# Changing a nanobody against a gp53-like protein

The starting design is a 117-residue nanobody set against a gp53-like domain-containing protein from Parasutterella excrementihominis, possibly a single domain of it. Residues are numbered sequentially along each chain, not by an antibody scheme.

Target: MWLFITRDNSTGFTVQWGELGYPNNASTDVHFPRSFSNTSYQVDVSFRKGSYANNTGCVLVWERFSNSVVRISGGAQSSFTGCSYIAVGFS

Starting nanobody: EVQLVESGGGLVQPGGSLRLSCVGSGRTLSTFSLGWYRQAPGQEPEFLARIHDDGSIHYADSVKGRFTISRDLAKSTVYLQMDYLKPEDTAVYYCNAVEVDRDIDAWGQGTQVTVSS

A model of the two together, with the target as the first chain:
């Protein structure tokens, strides 16, 4: 798991991103290095693989759990090893 | 760069206490977000606690009230005080340091904590 952050001190604009293990038929909570000011931040998630394989029917979803935690959930898929996220907002 | 070394793990009976230390070298820790995680064999890493660069603190519900994160910036050290330990707290404990705008995400090598009678 890798965690990164950049923040514009004058505006509070904040980008937090990282990598985690694929939540195979499960959920994983990502605890940001820095809390956003509220839950209005935006998140995008993507599958991460070392090579191209059959990706048909794979699902990866996310949910704002708090201003410092996003929950990432994945469907059952044994061929994936990771996923990545980017979160954008203000802090 | 920053390097992190955990210490203070060991064998403890249920109900006991341990204090973990994580010493950072190469940099002061004042600009870092500092966290503790644990991982038991065959399981995903679990978030425990974080002290942000502004000093604010967040705990996972599973350890709230039993674990306390703190830091001593003069000693470049982050601590995890663990009280009322249970067998399910058995894991390797890792500290983490993340610095804003520096592309730094550092992890220690871990310290083993074993809680058994």
């Amino acid at each position: 798991m890798w965690l990164f952050i950049t923040r514009d001190n004058s505006t509070g604009f904040t980008v937090q991103w990282g990598e985690l293990g694929y939540p195979n038929n499960a959920s994983t909570d990502v605890h940001f290095p820095r809390s956003f000011s509220n839950t209005s931040y935006q998140v995008d998630v993507s599958f991460r693989k070392g090579s191209y394989a059959n990706n048909t029917g794979c699902v990866l979803v996310w949910e704002r759990f708090s201003n410092s935690v996003v929950r990432i959930s994945g469907g059952a898929q044994s061929s994936f090893t990771g996923c990545s996220y980017i979160a954008v907002g203000f802090s | 760069e920053v390097q992190l070394v955990e210490s203070g793990g060991g064998l403890v009976q249920p109900g006991g206490s341990l204090r973990l230390s994580c010493v950072g070298s190469g940099r002061t820790l004042s600009t870092f977000s500092l966290g503790w995680y644990r991982q038991a064999p065959g399981q995903e890493p679990e978030f425990l606690a974080r002290i942000h660069d502004d000093g604010s603190i967040h705990y996972a519900d599973s350890v709230k009230g039993r674990f306390t994160i703190s830091r001593d910036l003069a000693k470049s050290t982050v601590y995890l005080q663990m009280d009322y330990l249970k067998p399910e707290d058995t894991a390797v404990y890792y500290c983490n340091a993340v610095e804003v705008d520096r592309d730094i995400d550092a992890w220690g090598q871990g310290t083993q904590v074993t809680v058994s009678s």

The nanobody's CDR3 lies along the target's N-terminal stretch, with V100, D101, D103 and D105 covering target residues W2 to R7. Binder S33, R50, H52 and V98 gather around target P33, while binder D53 forms a salt bridge with target R34. From the framework, F47 rests on target H31, and Y37 and W107 on target M1.

All structures and effects here come from comparing computer-modelled interfaces, not from measurement. Each round alters the nanobody and is judged against the running best.

## Round 1

What does D101->E do in CDR3?

Prediction: The change is computed to be unfavorable. D101 pairs its backbone with target I5 and hydrogen-bonds to target T6 and the R7 backbone. Glutamate keeps the charge but is a carbon longer, which may not suit this close arrangement. The variant has no reliable pose, and the starting design stays.

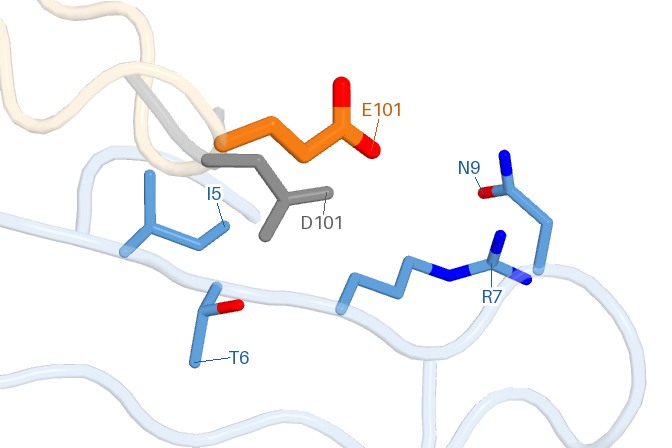
D101->E, overlaid on the earlier pose near target I5, T6, R7 and N9, with the old side chain gray, the new one orange and target residues blue. The close-ups each come from a single predicted structure, whose polar contacts are dashed; the text counts only contacts that most of the models share.

## Round 2

How does H52->R fare in CDR2?

Prediction: This is computed to be unfavorable and is dropped. H52 hydrogen-bonds to the backbone of target P33 and lies against P33 and R34. Arginine would bring a long, positive side chain near target R34, a possible reason why the model cannot place the variant with confidence.

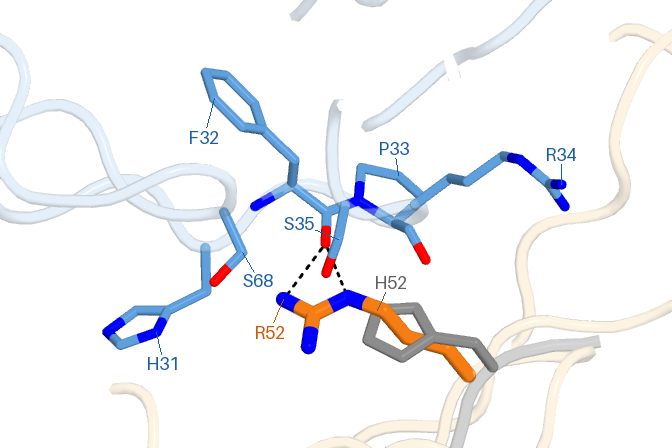
H52->R beside target P33 and R34.

## Round 3

What follows from combining T28->S in CDR1, H52->L in CDR2 and R102->Y in CDR3?

Prediction: The combination is computed to be favorable and becomes the running best. L52 gives up histidine's hydrogen bond and its contact with target R34, but still rests on target P33, a natural nonpolar partner. Positions 28 and 102 make no lasting contact before or after.

Elsewhere, binder Y37 moves from target M1 to L3, Q39 meets target W2, and E44 nears the like-charged target E19. Binder V98 loses target L3, and V100 loses target T6. No single change can be credited.

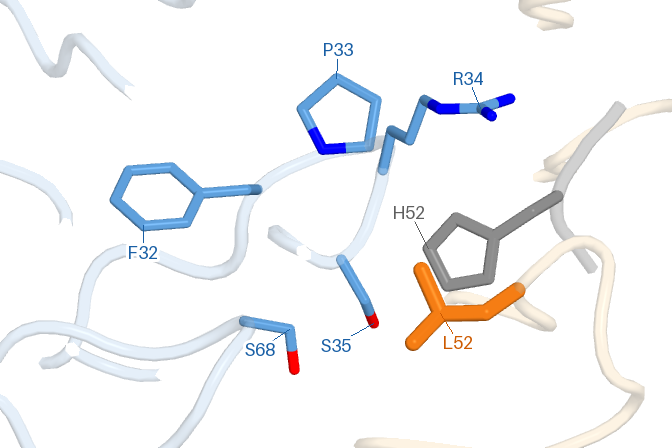
H52->L beside target P33 and R34.

## Round 4

What is the effect of D105->R in CDR3?

Prediction: Arginine is computed to be unfavorable and is not kept. By now D105 only grazes target L3, F4 and I5. This nonpolar stretch offers a large cation no obvious partner, which may explain the lack of a dependable pose.

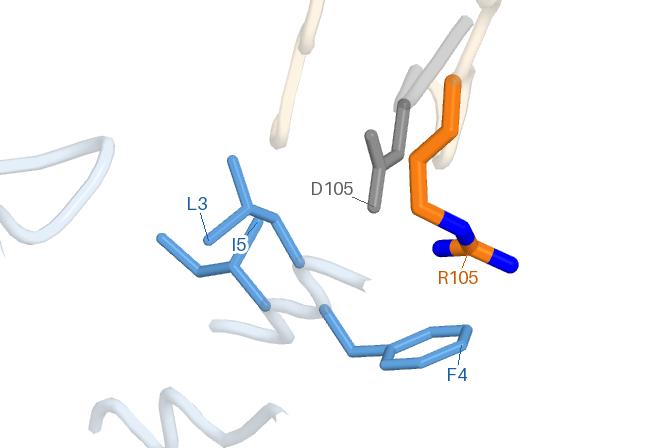
D105->R near target L3, F4 and I5.

## Round 5

How do Y59->N in CDR2 and V100->A and D105->E in CDR3 fare together?

Prediction: The set is computed to be strongly unfavorable and is discarded. Y59 brushes target H31, V100 sits against target I5, R7 and R34, and D105 skims the N-terminal strand. Alanine would offer less packing surface, but with several changes and no settled pose, the cause stays open.

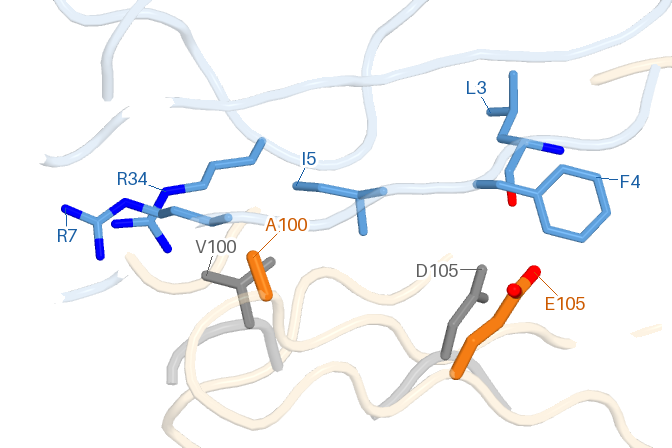
V100->A and D105->E near target L3, F4, I5, R7 and R34.

## Round 6

What happens with N96->G at the base of CDR3?

Prediction: Glycine is computed to be highly unfavorable, so N96 stays. Its faint contact with target L3 hardly explains why the variant has no trustworthy pose. Glycine's flexibility may loosen the loop.

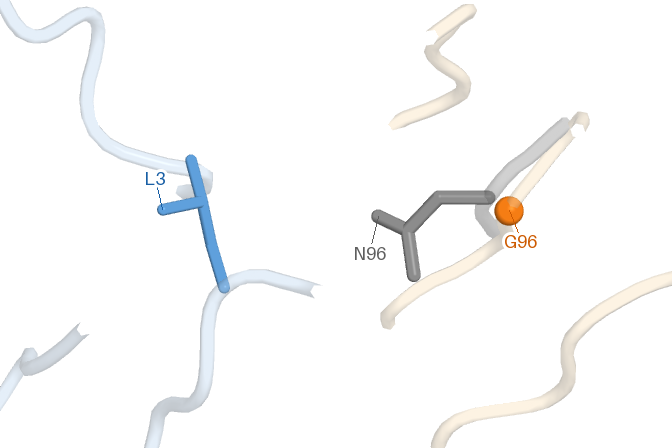
N96->G near target L3.

## Round 7

What does L52->N do in CDR2?

Prediction: The change is computed to be strongly unfavorable, and leucine remains. L52 leans on target P33, whereas the variant cannot be reliably placed. Asparagine is similar in size but polar, so it probably covers the proline ring less well.

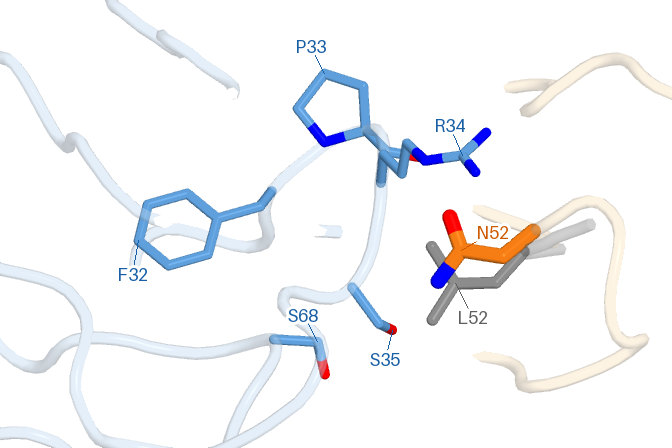
L52->N beside target P33 and R34.

## Round 8

How does D101->E fare in the current running best?

Prediction: Here it is computed to be favorable and is carried forward. D101 now has a salt bridge with target R7 and a backbone hydrogen bond to target N9, while E101 only brushes those residues, so the contacts do not explain the gain. The contrast with round 1 suggests that this position depends on the surrounding design.

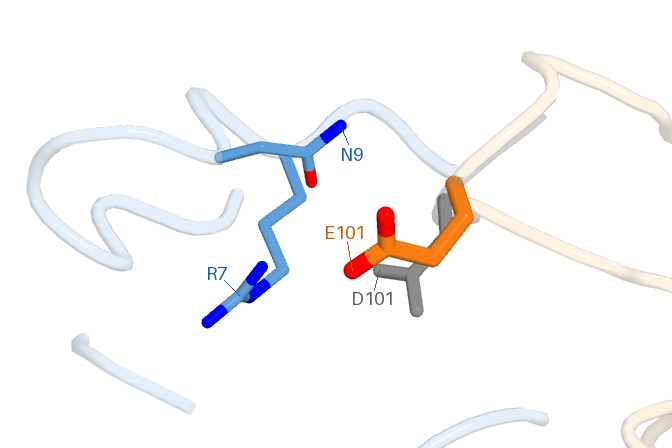
D101->E near target R7 and N9.

## Round 9

What does D105->E do by itself?

Prediction: The longer acid is computed to be very unfavorable and is dropped. Aspartate's light touch on target L3, F4 and I5 gives way to an uncertain pose. Since the charge is unchanged, length is the likelier problem.

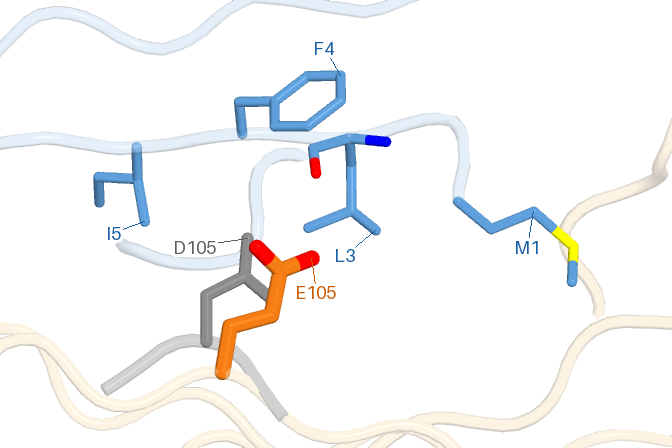
D105->E near target M1, L3, F4 and I5.

## Round 10

What comes of L52->Y, V98->E and D105->E together?

Prediction: This trio is computed to be strongly unfavorable and is set aside. Binder L52 and V98 both rest on target P33, where the changes would add bulk and charge. No reliable pose emerges, but D105->E is already costly alone, so the other two cannot be judged separately.

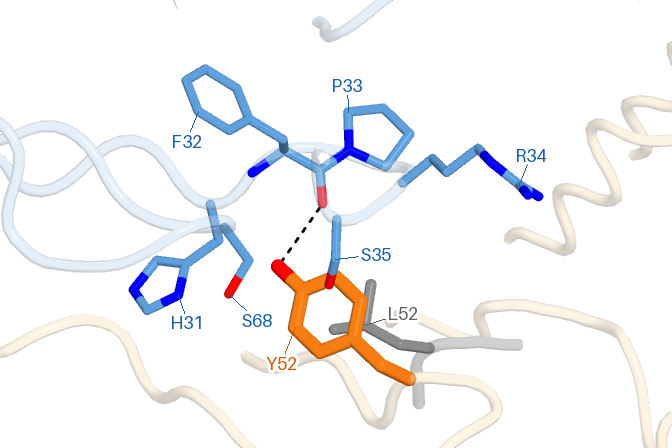
L52->Y beside target H31, P33 and R34.

## Round 11

How does V100->I fare in CDR3?

Prediction: Isoleucine is computed to be markedly unfavorable, and valine stays. I100 keeps valine's contacts with target I5, R7 and R34 and adds T6. These contacts do not account for the large loss, though the extra carbon might strain the fit.

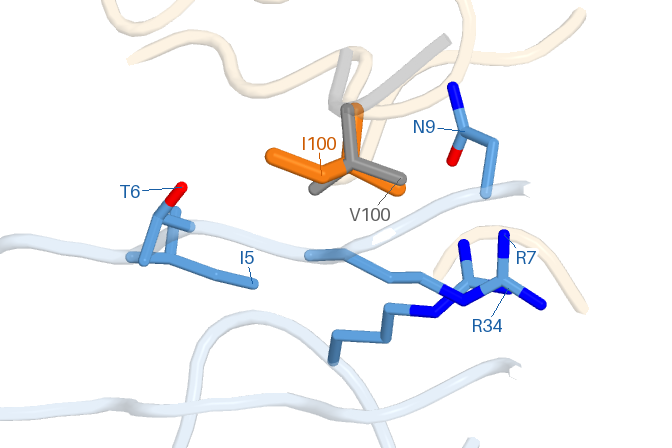
V100->I among target I5, T6, R7 and R34.

## Round 12

What is the effect of D105->N?

Prediction: The change is computed to be favorable, giving a new running best. Where aspartate only skims the strand, N105 hydrogen-bonds to the backbone of target L3. Binder E101 also gains a salt bridge with target R34 and a backbone hydrogen bond to target N9. An uncharged amide of aspartate's size plausibly suits this nonpolar stretch better.

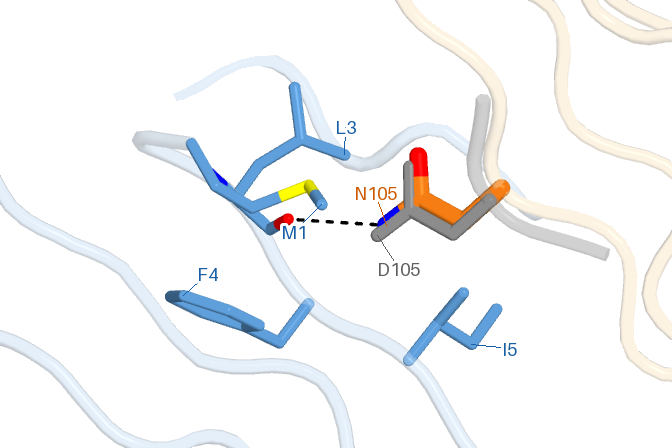
D105->N near target L3, F4 and I5.

## Round 13

What follows from N105->Q?

Prediction: Glutamine is computed to be strongly unfavorable and is not adopted. The hydrogen bond to the target L3 backbone survives, but binder E44 loses target T81 and G82. The longer side chain may hold that bond only by shifting the nanobody.

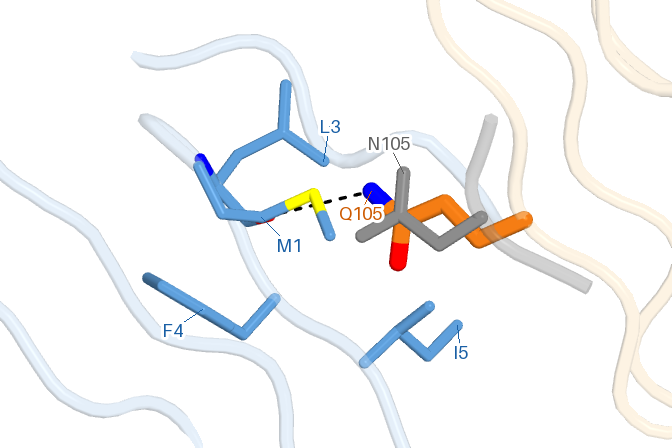
N105->Q near target L3, F4 and I5.

## Round 14

What does N105->S do?

Prediction: This is computed to be highly unfavorable, so asparagine stays. S105 trades the hydrogen bond for a faint contact with target L3, and binder E101 loses its salt bridge with target R34. Serine may be too short to reach the backbone.

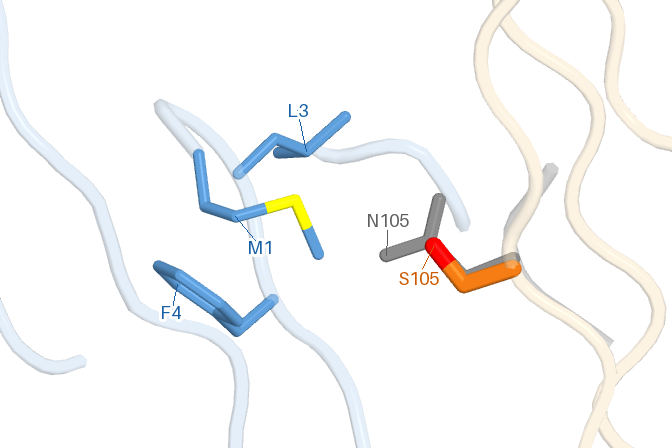
N105->S near target M1, L3 and F4.

## Round 15

How do S33->D in CDR1, Y59->F in CDR2 and E101->G in CDR3 fare together?

Prediction: The group is computed to be strongly unfavorable and is dropped. Binder S33 hydrogen-bonds to the target P33 backbone, Y59 grazes target H31, and E101 pairs with target R7 and R34 while its backbone bonds to target N9. Glycine cannot form salt bridges, but no change is isolated and the pose is uncertain.

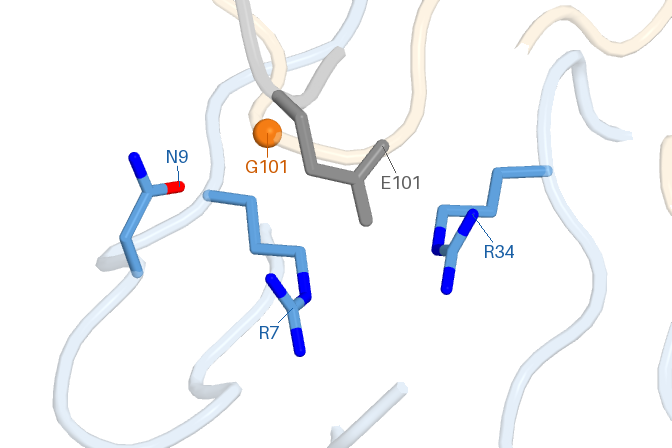
E101->G near target R7, N9 and R34.

## Round 16

What happens with S33->G alone?

Prediction: The change is computed to be very unfavorable, and serine is retained. The hydrogen bond to the target P33 backbone disappears, and G33 makes no stable contact. Serine's small hydroxyl probably helps anchor CDR1.

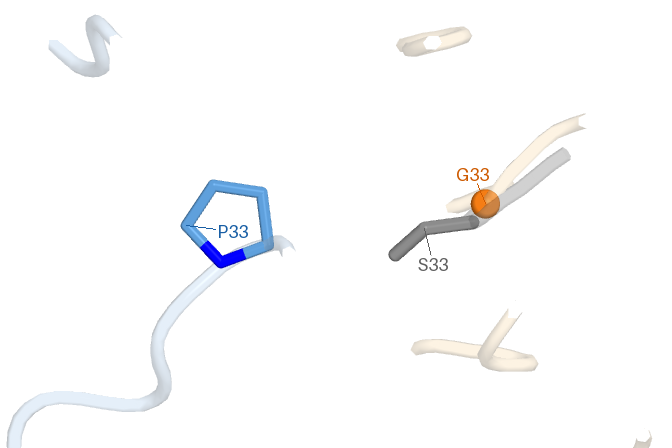
S33->G beside target P33.

## Round 17

What is the effect of N105->V?

Prediction: Valine is computed to be strongly unfavorable and is not kept. Its side chain cannot hydrogen-bond to target L3 and merely brushes target I5. Binder E44 also loses target T81 and G82, and L52 loses target P33, suggesting a wider shift.

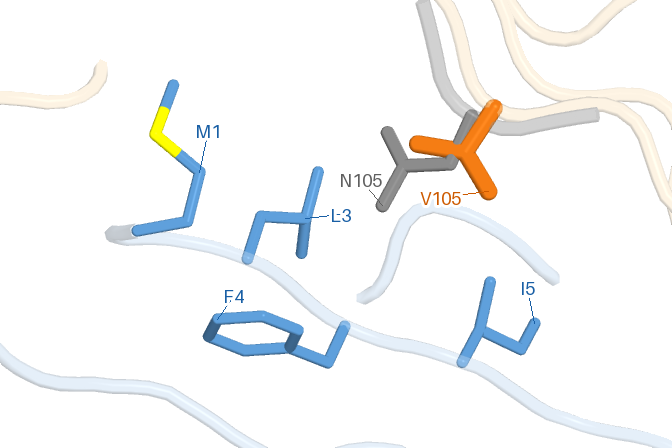
N105->V near target L3, F4 and I5.

## The overall best

The best design comes from round 12 and carries T28->S, H52->L, D101->E, R102->Y and D105->N. It is computed to be far more favorable than the start, with a confidently modelled interface.

Final nanobody: EVQLVESGGGLVQPGGSLRLSCVGSGRSLSTFSLGWYRQAPGQEPEFLARILDDGSIHYADSVKGRFTISRDLAKSTVYLQMDYLKPEDTAVYYCNAVEVEYDINAWGQGTQVTVSS

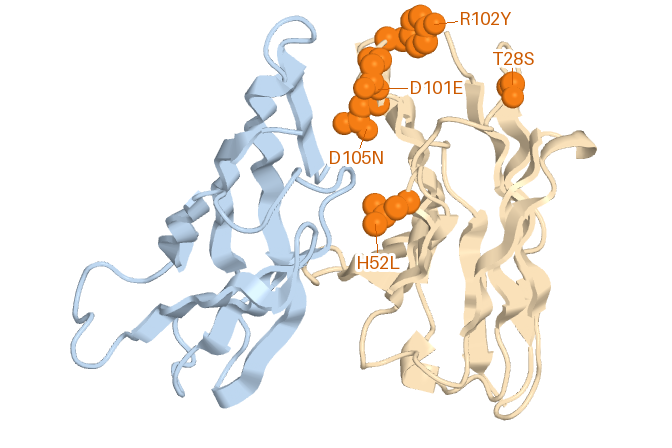
The final complex, with the target pale blue, the binder pale orange and side chains that differ from the start as orange spheres.

## What this target wants

Along the target's N-terminal strand, the predictions favor a precise fit: valine at binder position 100, and a short, neutral amide at 105 to bond with the L3 backbone. They favor an acid at 101 facing target R7 and R34, with the preferred length depending on context. Around target P33, they favor serine at 33 and leucine at 52, supported by binder R50 and V98, while D53 pairs with target R34.

The framework also carries the modelled interface, though it is not varied here. Binder Y37, Q39, P45, Y94 and W107 surround target W2, F47 joins CDR2's H58 on target H31, and E44 forms a salt bridge with target R48.

The predictions argue against glycine at 33 or 96, arginine or asparagine at 52, isoleucine at 100, and charged, longer, shorter or nonpolar replacements for N105.